# Tuning a nanobody against a CdiA-CT RNase A domain protein

The target is a bacterial CdiA-CT RNase A domain-containing protein from Acidobacteriota.

Target sequence: MRLLRRFTLFATLALMLASCSAPPEQRTSPTPLTRESATLRDLSQDEAAGGHTLRKHVGRTDDDLRQRLARERNISAASTYTDRPTAEQAVGAALQQDRSQITAWLNRSGGHPNLVLDYHAPQPVGRTLRRGASTPEPCNQATIVLKYDGASDYHVLTSYPECR

Starting nanobody, numbered sequentially along the chain: QVQLVESVGGLVQPGDSLRLSCAASGPTFSTYNMAWFRQVPGKEREFVSHISTKGSTKYADSVEGRFTISRDSAKRTVYLQMNTLAPEDTAAYYCAAQYPWVLNIYGAEVYVSWGQGTLVTVSS

Predicted complex (target, then binder):
Amino acid sequence: MRLLRRFTLFATLALMLASCSAPPEQRTSPTPLTRESATLRDLSQDEAAGGHTLRKHVGRTDDDLRQRLARERNISAASTYTDRPTAEQAVGAALQQDRSQITAWLNRSGGHPNLVLDYHAPQPVGRTLRRGASTPEPCNQATIVLKYDGASDYHVLTSYPECR
Amino acid sequence: QVQLVESVGGLVQPGDSLRLSCAASGPTFSTYNMAWFRQVPGKEREFVSHISTKGSTKYADSVEGRFTISRDSAKRTVYLQMNTLAPEDTAAYYCAAQYPWVLNIYGAEVYVSWGQGTLVTVSS
Repeated sequence: MRLLRRFTLFATLALMLASCSAPPEQRTSPTPLTRESATLRDLSQDEAAGGHTLRKHVGRTDDDLRQRLARERNISAASTYTDRPTAEQAVGAALQQDRSQITAWLNRSGGHPNLVLDYHAPQPVGRTLRRGASTPEPCNQATIVLKYDGASDYHVLTSYPECR
Repeated sequence: QVQLVESVGGLVQPGDSLRLSCAASGPTFSTYNMAWFRQVPGKEREFVSHISTKGSTKYADSVEGRFTISRDSAKRTVYLQMNTLAPEDTAAYYCAAQYPWVLNIYGAEVYVSWGQGTLVTVSS
């Protein structure tokens, strides 16, 4: 029977040893989830440290994106996160995903050039307007730039959706 | 981590040529896009030129047609050939590396490794 295959795999738990009566359904206590879920990044703290994610890349209108492209001739695209909760979730997830790389960067000897992270979300986090395009396109990829602040500290200098 | 060292720059006359090189150390030179930036005192670093891992190039308008970026993977070196130099080209020149998946090639903030800089002076 198909259910018996899966039950056999579960049977390595000596959990059932003592007073084994077989209730019709057995639940092990839920294992606490490992804190692998991203903690939301409070980007206002990063902004106070000199970052510009919230003011440049969050909740911008299509007209804001067009105006940015017109004003900044040396960029190939303008992008925005949908809203602040989306940005803080994406940045938080990226920082969690790349914790080892960030730690190695913080602990390196010598200088600390900016650290640039690549995050791929399961769903769009915002949209990108490429130079020459008429409408922004949904985007599920993001760039996160970290700046070293000394004493093993850093802030998010900027983050934005960036699709390739 | 890639480490970058520029060649010694120089003092030249208007119309002269100069070639800068940037030697990379570390195992992954071929996996970086490379760029040159320059900086005049009191101003921010300015994009000069970019070359992708596949050899595609981009130039700032002010240098296009005069400067040429190239790379040599066997020597782990990126070059900037600067022709027809003018006093406005006087600056500290920096080589820099970025990951190839980054679409923004123009902003200094997206570069993860930098050389120490080398001064080029074009007398006026």

Every structure and binding effect described here is computed, not measured.

## Round 1

What does V112→F, in the binder's CDR3 loop, do to the starting design?

Predicted affinity decreases sharply. Valine rests against V116 on a target strand, whereas the phenylalanine variant cannot be placed reliably on the target. The ring may be too bulky for this small hydrophobic contact.

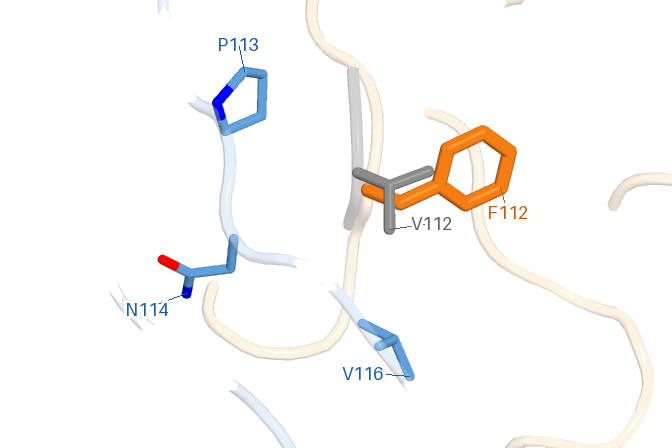
V112→F, with the old side chain in gray, the new one in orange and target P113, N114 and V116 in blue. Dashes in these pictures mark polar contacts in a single prediction; the text follows the consensus of the predictions, so the two can differ.

## Round 2

How does V112→M compare with the starting design?

It is predicted to be deleterious, though less so than phenylalanine. No dependable binding mode emerges. Flexible methionine may be easier to accommodate than a ring, yet still fit target V116 less well than compact valine.

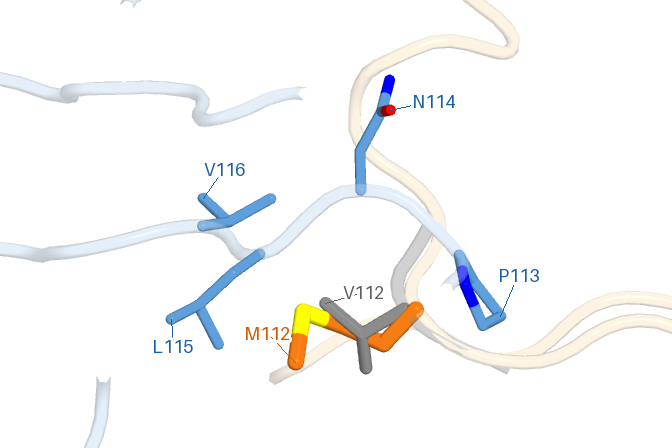
V112→M beside target P113, N114, L115 and V116.

## Round 3

What follows from L103→A, also in CDR3?

Predicted affinity decreases. Leucine lies against target E162 and R164, and its backbone hydrogen-bonds to E162. With alanine, the binder's placement is uncertain. Alanine could make the same backbone bond, so the missing side-chain packing is the likelier cause.

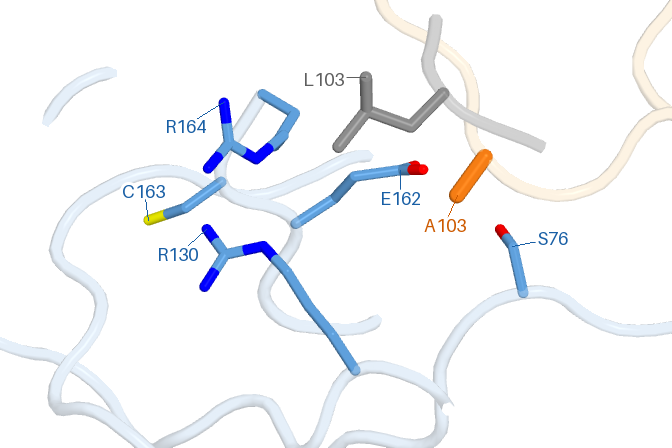
L103→A with target S76, R130, E162, C163 and R164.

## Round 4

Y99→F removes a hydroxyl from CDR3; what is the effect?

The swap is predicted to be strongly deleterious. Tyrosine only grazes target Q101 and V116, yet the variant has no well-defined docking. These light contacts do not explain so large a loss.

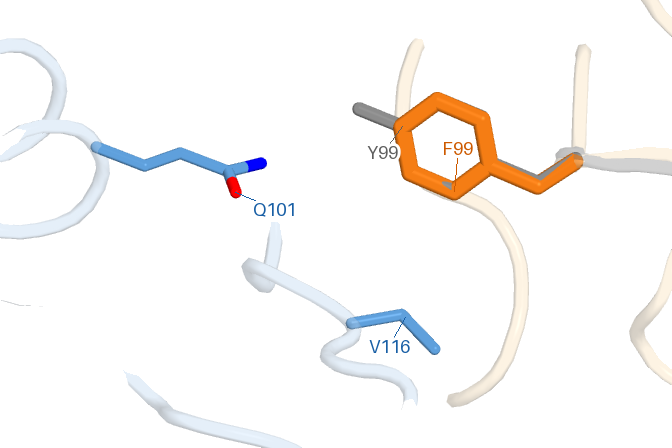
Y99→F laid onto the earlier design's pose, near target Q101 and V116.

## Round 5

What happens when V112→E puts a charge into CDR3?

Predicted affinity decreases steeply. Valine's contact with target V116 gives way to an uncertain complex. A carboxylate is costly to strip of water and may be a poor partner for this nonpolar spot.

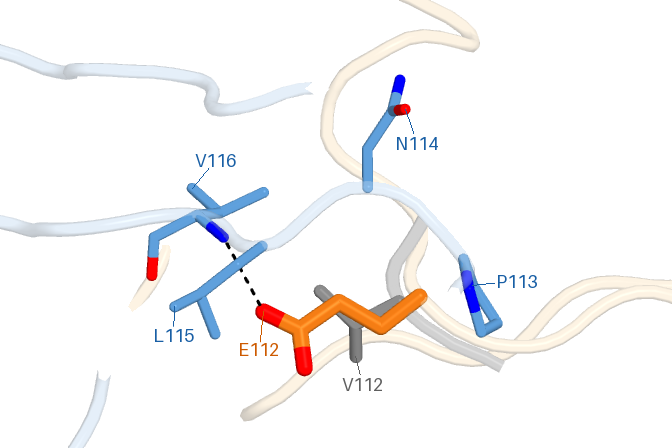
V112→E beside target P113, N114, L115 and V116.

## Round 6

How does the binder respond to W101→F in CDR3?

A large decrease in predicted affinity follows. Tryptophan presses against target D118 and R164, with a hydrogen bond from its backbone to R164. Phenylalanine yields no trustworthy arrangement, perhaps because its smaller ring cannot span the same surface.

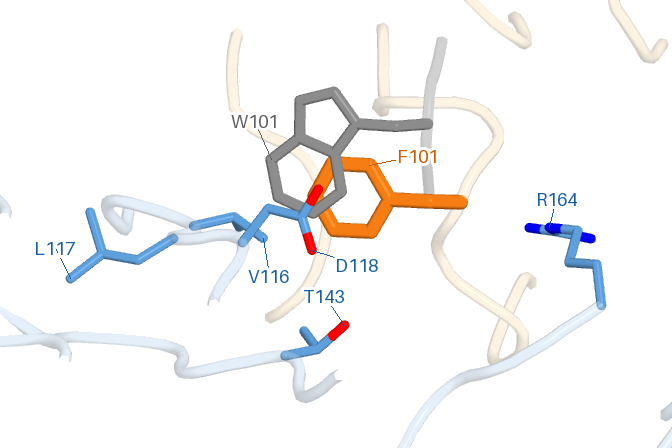
W101→F with target V116, L117, D118, T143 and R164.

## Round 7

What does K58→N, in the binder's CDR2, bring?

Predicted affinity increases, and this variant replaces the starting design as the running best. Neither lysine nor asparagine keeps a lasting contact with the target. The swap removes a positive charge, but the contacts leave the gain unexplained.

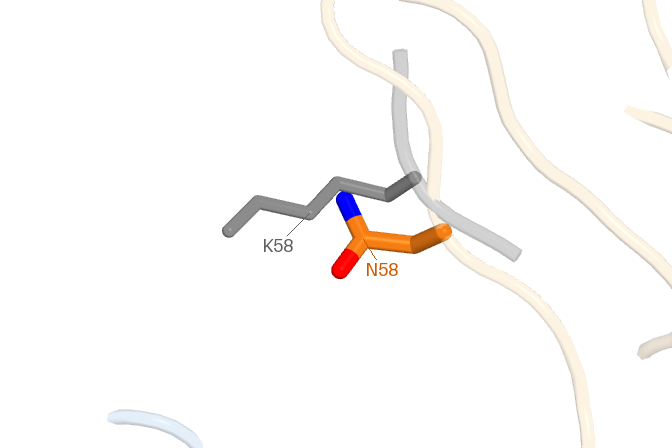
K58→N, with no target residue near enough to draw.

## Round 8

With N58 in place, how does Y111→H in CDR3 fare?

It is predicted to be deleterious. Both rings merely brush target N114, so the contacts offer no clear reason. Tyrosine might help support the binder's own loop.

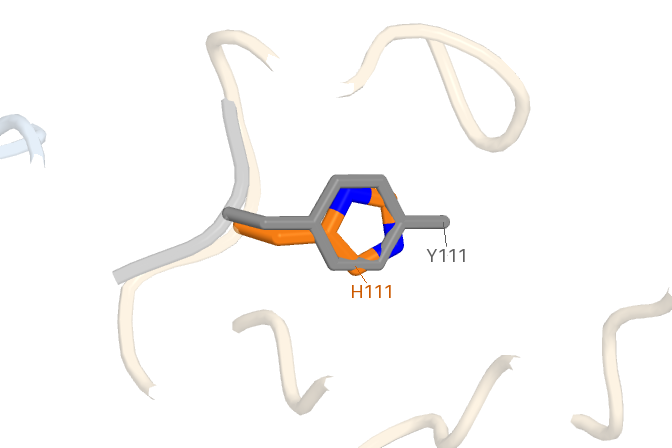
Y111→H, with no target residue within drawing range.

## Round 9

N104→Q lengthens a CDR3 side chain by one carbon; what results?

The swap is predicted to be beneficial and joins N58 in the running best. Asparagine hydrogen-bonds to target E162 through its backbone. Glutamine instead hydrogen-bonds to target S76 and the backbone of target A77, and lies against target Y160. The extra length probably brings its amide within reach of these polar partners.

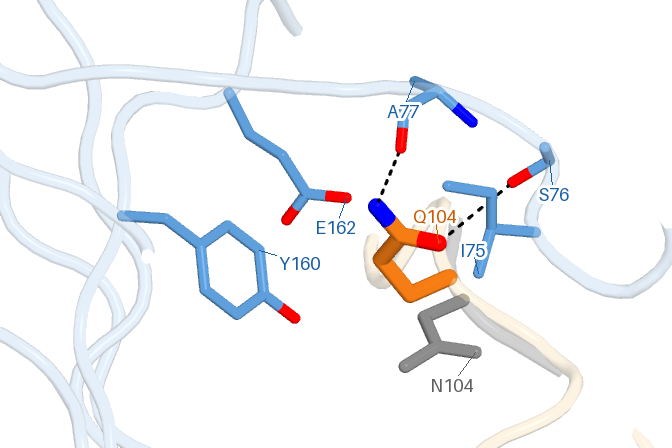
N104→Q among target I75, S76, A77, Y160 and E162.

## Round 10

What does Y111→W do to the running best?

Predicted affinity decreases greatly. Tyrosine has only a glancing contact with target N114, and with tryptophan the complex is poorly defined. The larger ring may disturb the shape of CDR3.

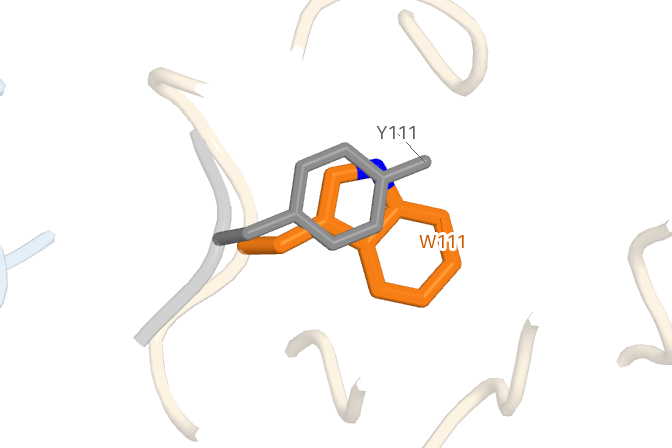
Y111→W, with no target residue close enough to show.

## Round 11

How does Y106→L in CDR3 turn out?

Predicted affinity decreases. Like tyrosine, leucine sits against the target's loop residues N74 and I75, but binder Q104 loses its hydrogen bond to target S76. The aromatic ring may help keep that nearby glutamine aligned.

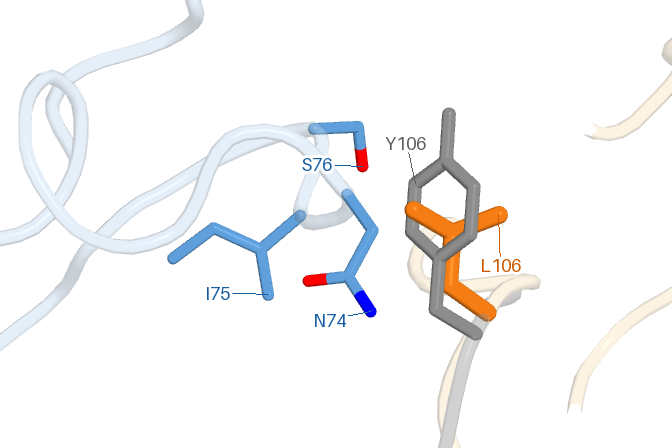
Y106→L beside target N74, I75 and S76.

## Round 12

What is the effect of E109→V in CDR3?

It is predicted to be highly deleterious. Glutamate's backbone hydrogen-bonds to target N114, while the valine variant finds no reliable placement. Branched valine may bend the backbone differently, although the lost charge could also matter.

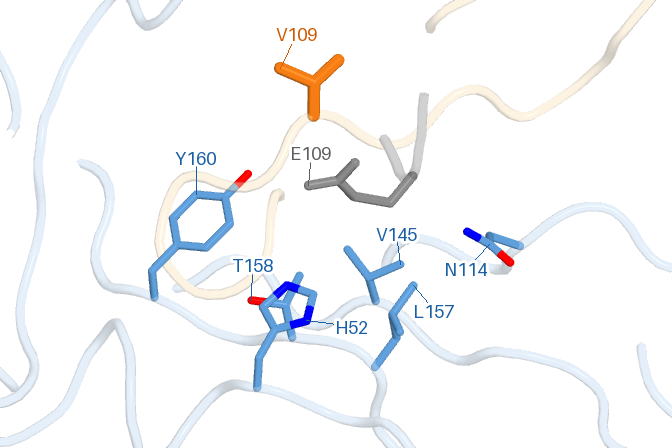
E109→V laid onto the earlier design's pose, with target residues including N114, V145, L157 and Y160.

## Round 13

What happens with Y106→N in the binder?

Predicted affinity decreases markedly. Asparagine keeps tyrosine's contact with target N74 but loses I75. Binder Q104 gives up its hydrogen bonds to target S76 and A77, and trades packing against target Y160 for a hydrogen bond to it. Binder L103 gains contact with target R164, evidently too little to compensate. Alongside leucine's milder loss, this suggests that position 106 needs hydrophobic bulk.

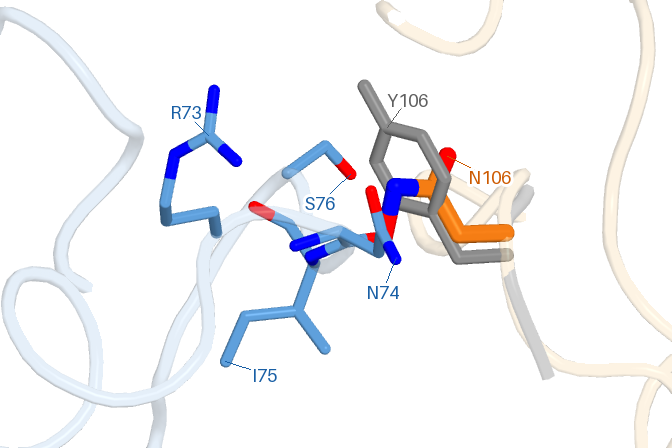
Y106→N with target R73, N74, I75 and S76.

## Round 14

How does W101→T compare with the running best?

The swap is predicted to be severely deleterious. Tryptophan now covers target V116, L117, D118 and R164, and with threonine the docking becomes uncertain. As with phenylalanine, the likely problem is the loss of the broad indole surface.

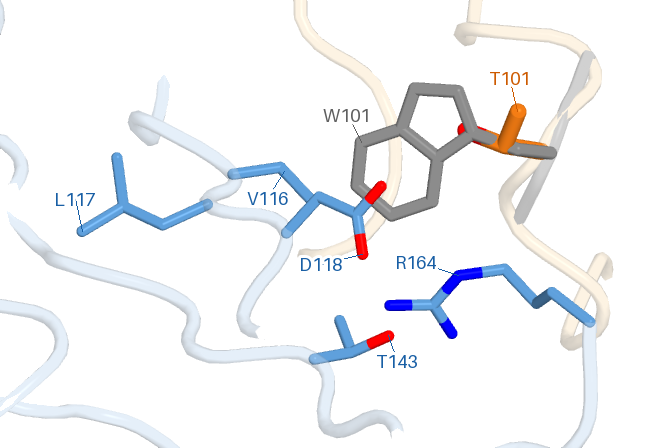
W101→T laid onto the earlier design's pose, with target V116, L117, D118, T143 and R164.

## Round 15

What comes of V102→Y in CDR3?

There is a large decrease in predicted affinity. Valine just skims target V116 and E162, and the tyrosine variant has no convincing fit. Crowding is plausible, since a light contact need not mean there is room to grow.

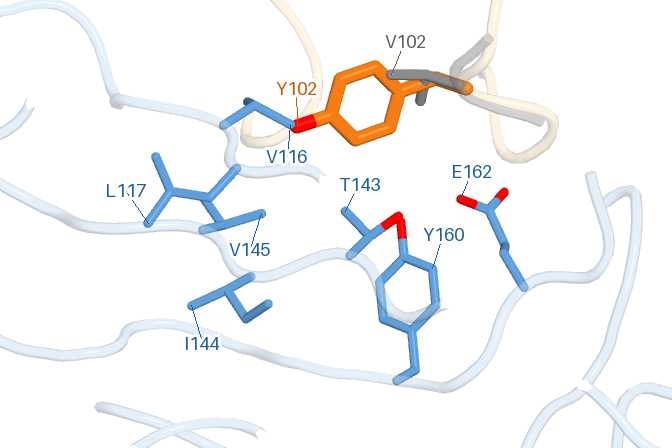
V102→Y laid onto the earlier design's pose, with target residues including V116, V145, Y160 and E162.

## Round 16

What does P100→A do in CDR3?

Predicted affinity increases, so A100 joins N58 and Q104 in the running best. Neither proline nor alanine steadily touches the target. Nearby, binder L103 gains packing against target R164 and loses its backbone hydrogen bond to target E162. Removing proline's rigid ring may let the loop settle differently.

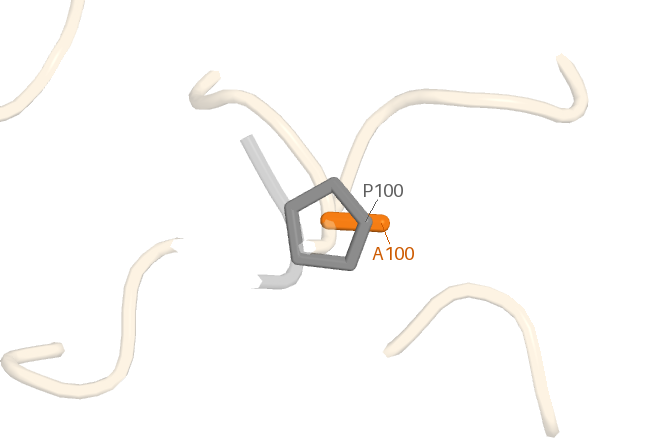
P100→A, with no target residue near enough to appear.

## Round 17

How does the running best respond to Y111→S?

The swap is predicted to be strongly deleterious. Serine loses tyrosine's faint contact with target N114, and the binder shifts. Its W101 leaves target R164, its L103 leaves target E162, and its Q104 loses a hydrogen bond to the backbone of target S76. These remote losses suggest that tyrosine braces CDR3 in a way histidine, tryptophan and serine do not match.

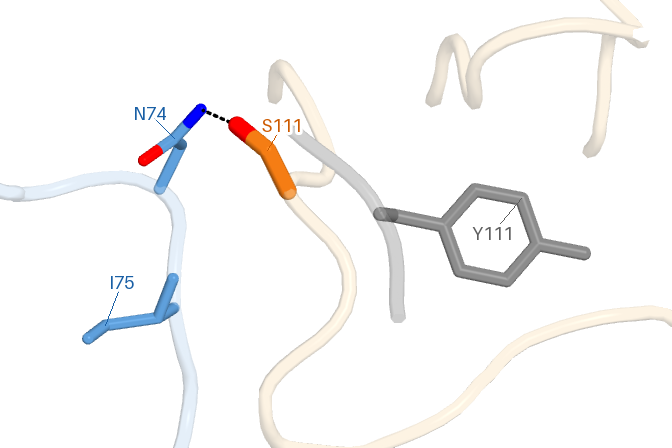
Y111→S, with the old binder laid onto the new pose and target N74 and I75 drawn.

## Round 18

With N58, A100 and Q104 in the binder, what does V112→E do?

Predicted affinity again decreases sharply. Where valine meets target V116, glutamate lies against both L115 and V116 and hydrogen-bonds to the V116 backbone. Binder L103 also regains its backbone bond to target E162. These added contacts do not explain the loss; the cost of partly burying a charge may outweigh them.

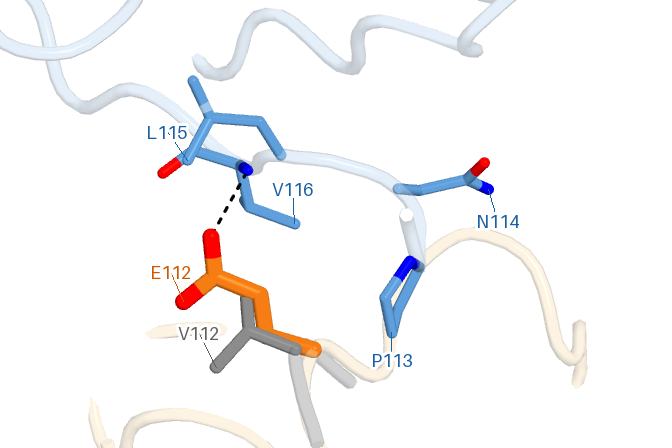
V112→E with target P113, N114, L115 and V116.

## What this target wants from a binder

The overall best design comes from round 16 and carries K58→N, P100→A and N104→Q. Its predicted affinity is far higher than the starting design's, and its interface is modelled with confidence.

Final sequence: QVQLVESVGGLVQPGDSLRLSCAASGPTFSTYNMAWFRQVPGKEREFVSHISTKGSTNYADSVEGRFTISRDSAKRTVYLQMNTLAPEDTAAYYCAAQYAWVLQIYGAEVYVSWGQGTLVTVSS

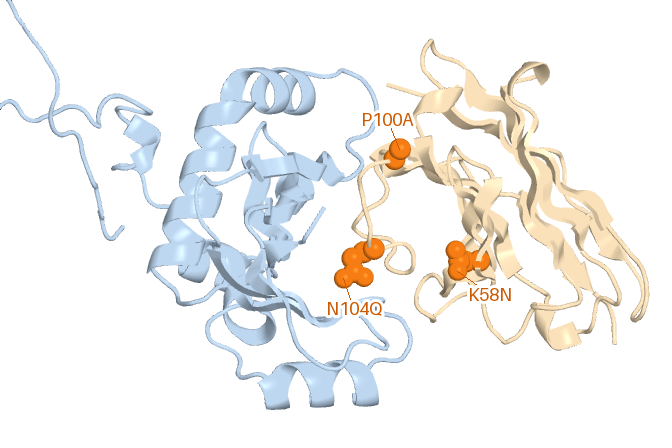
The whole final complex, with the target in pale blue, the binder in pale orange and the side chains that differ from the start as orange spheres.

CDR3 carries most of the interface. For packing, the predictions favor a broad tryptophan at binder position 101 across target V116, L117, D118 and R164, and leucine at 103 against target E162 and R164. They also favor tyrosine at 106 on target N74, I75 and S76, and compact valine at 112 on target V116.

For polar contacts, they favor glutamine at binder position 104, which hydrogen-bonds to target S76 and A77 while resting on target Y160, and glutamate at 109, whose backbone bonds to target N114. The binder's framework residue D61 forms a salt bridge with target R73, though no swap tests its value.

Binder positions with little or no contact matter too: the predictions prefer asparagine at 58, alanine at 100, valine at 102 and tyrosine at 99 and 111. They argue against shrinking 101, 103 or 106, enlarging 102 or 112, and placing a negative charge at 112, even when it adds contacts.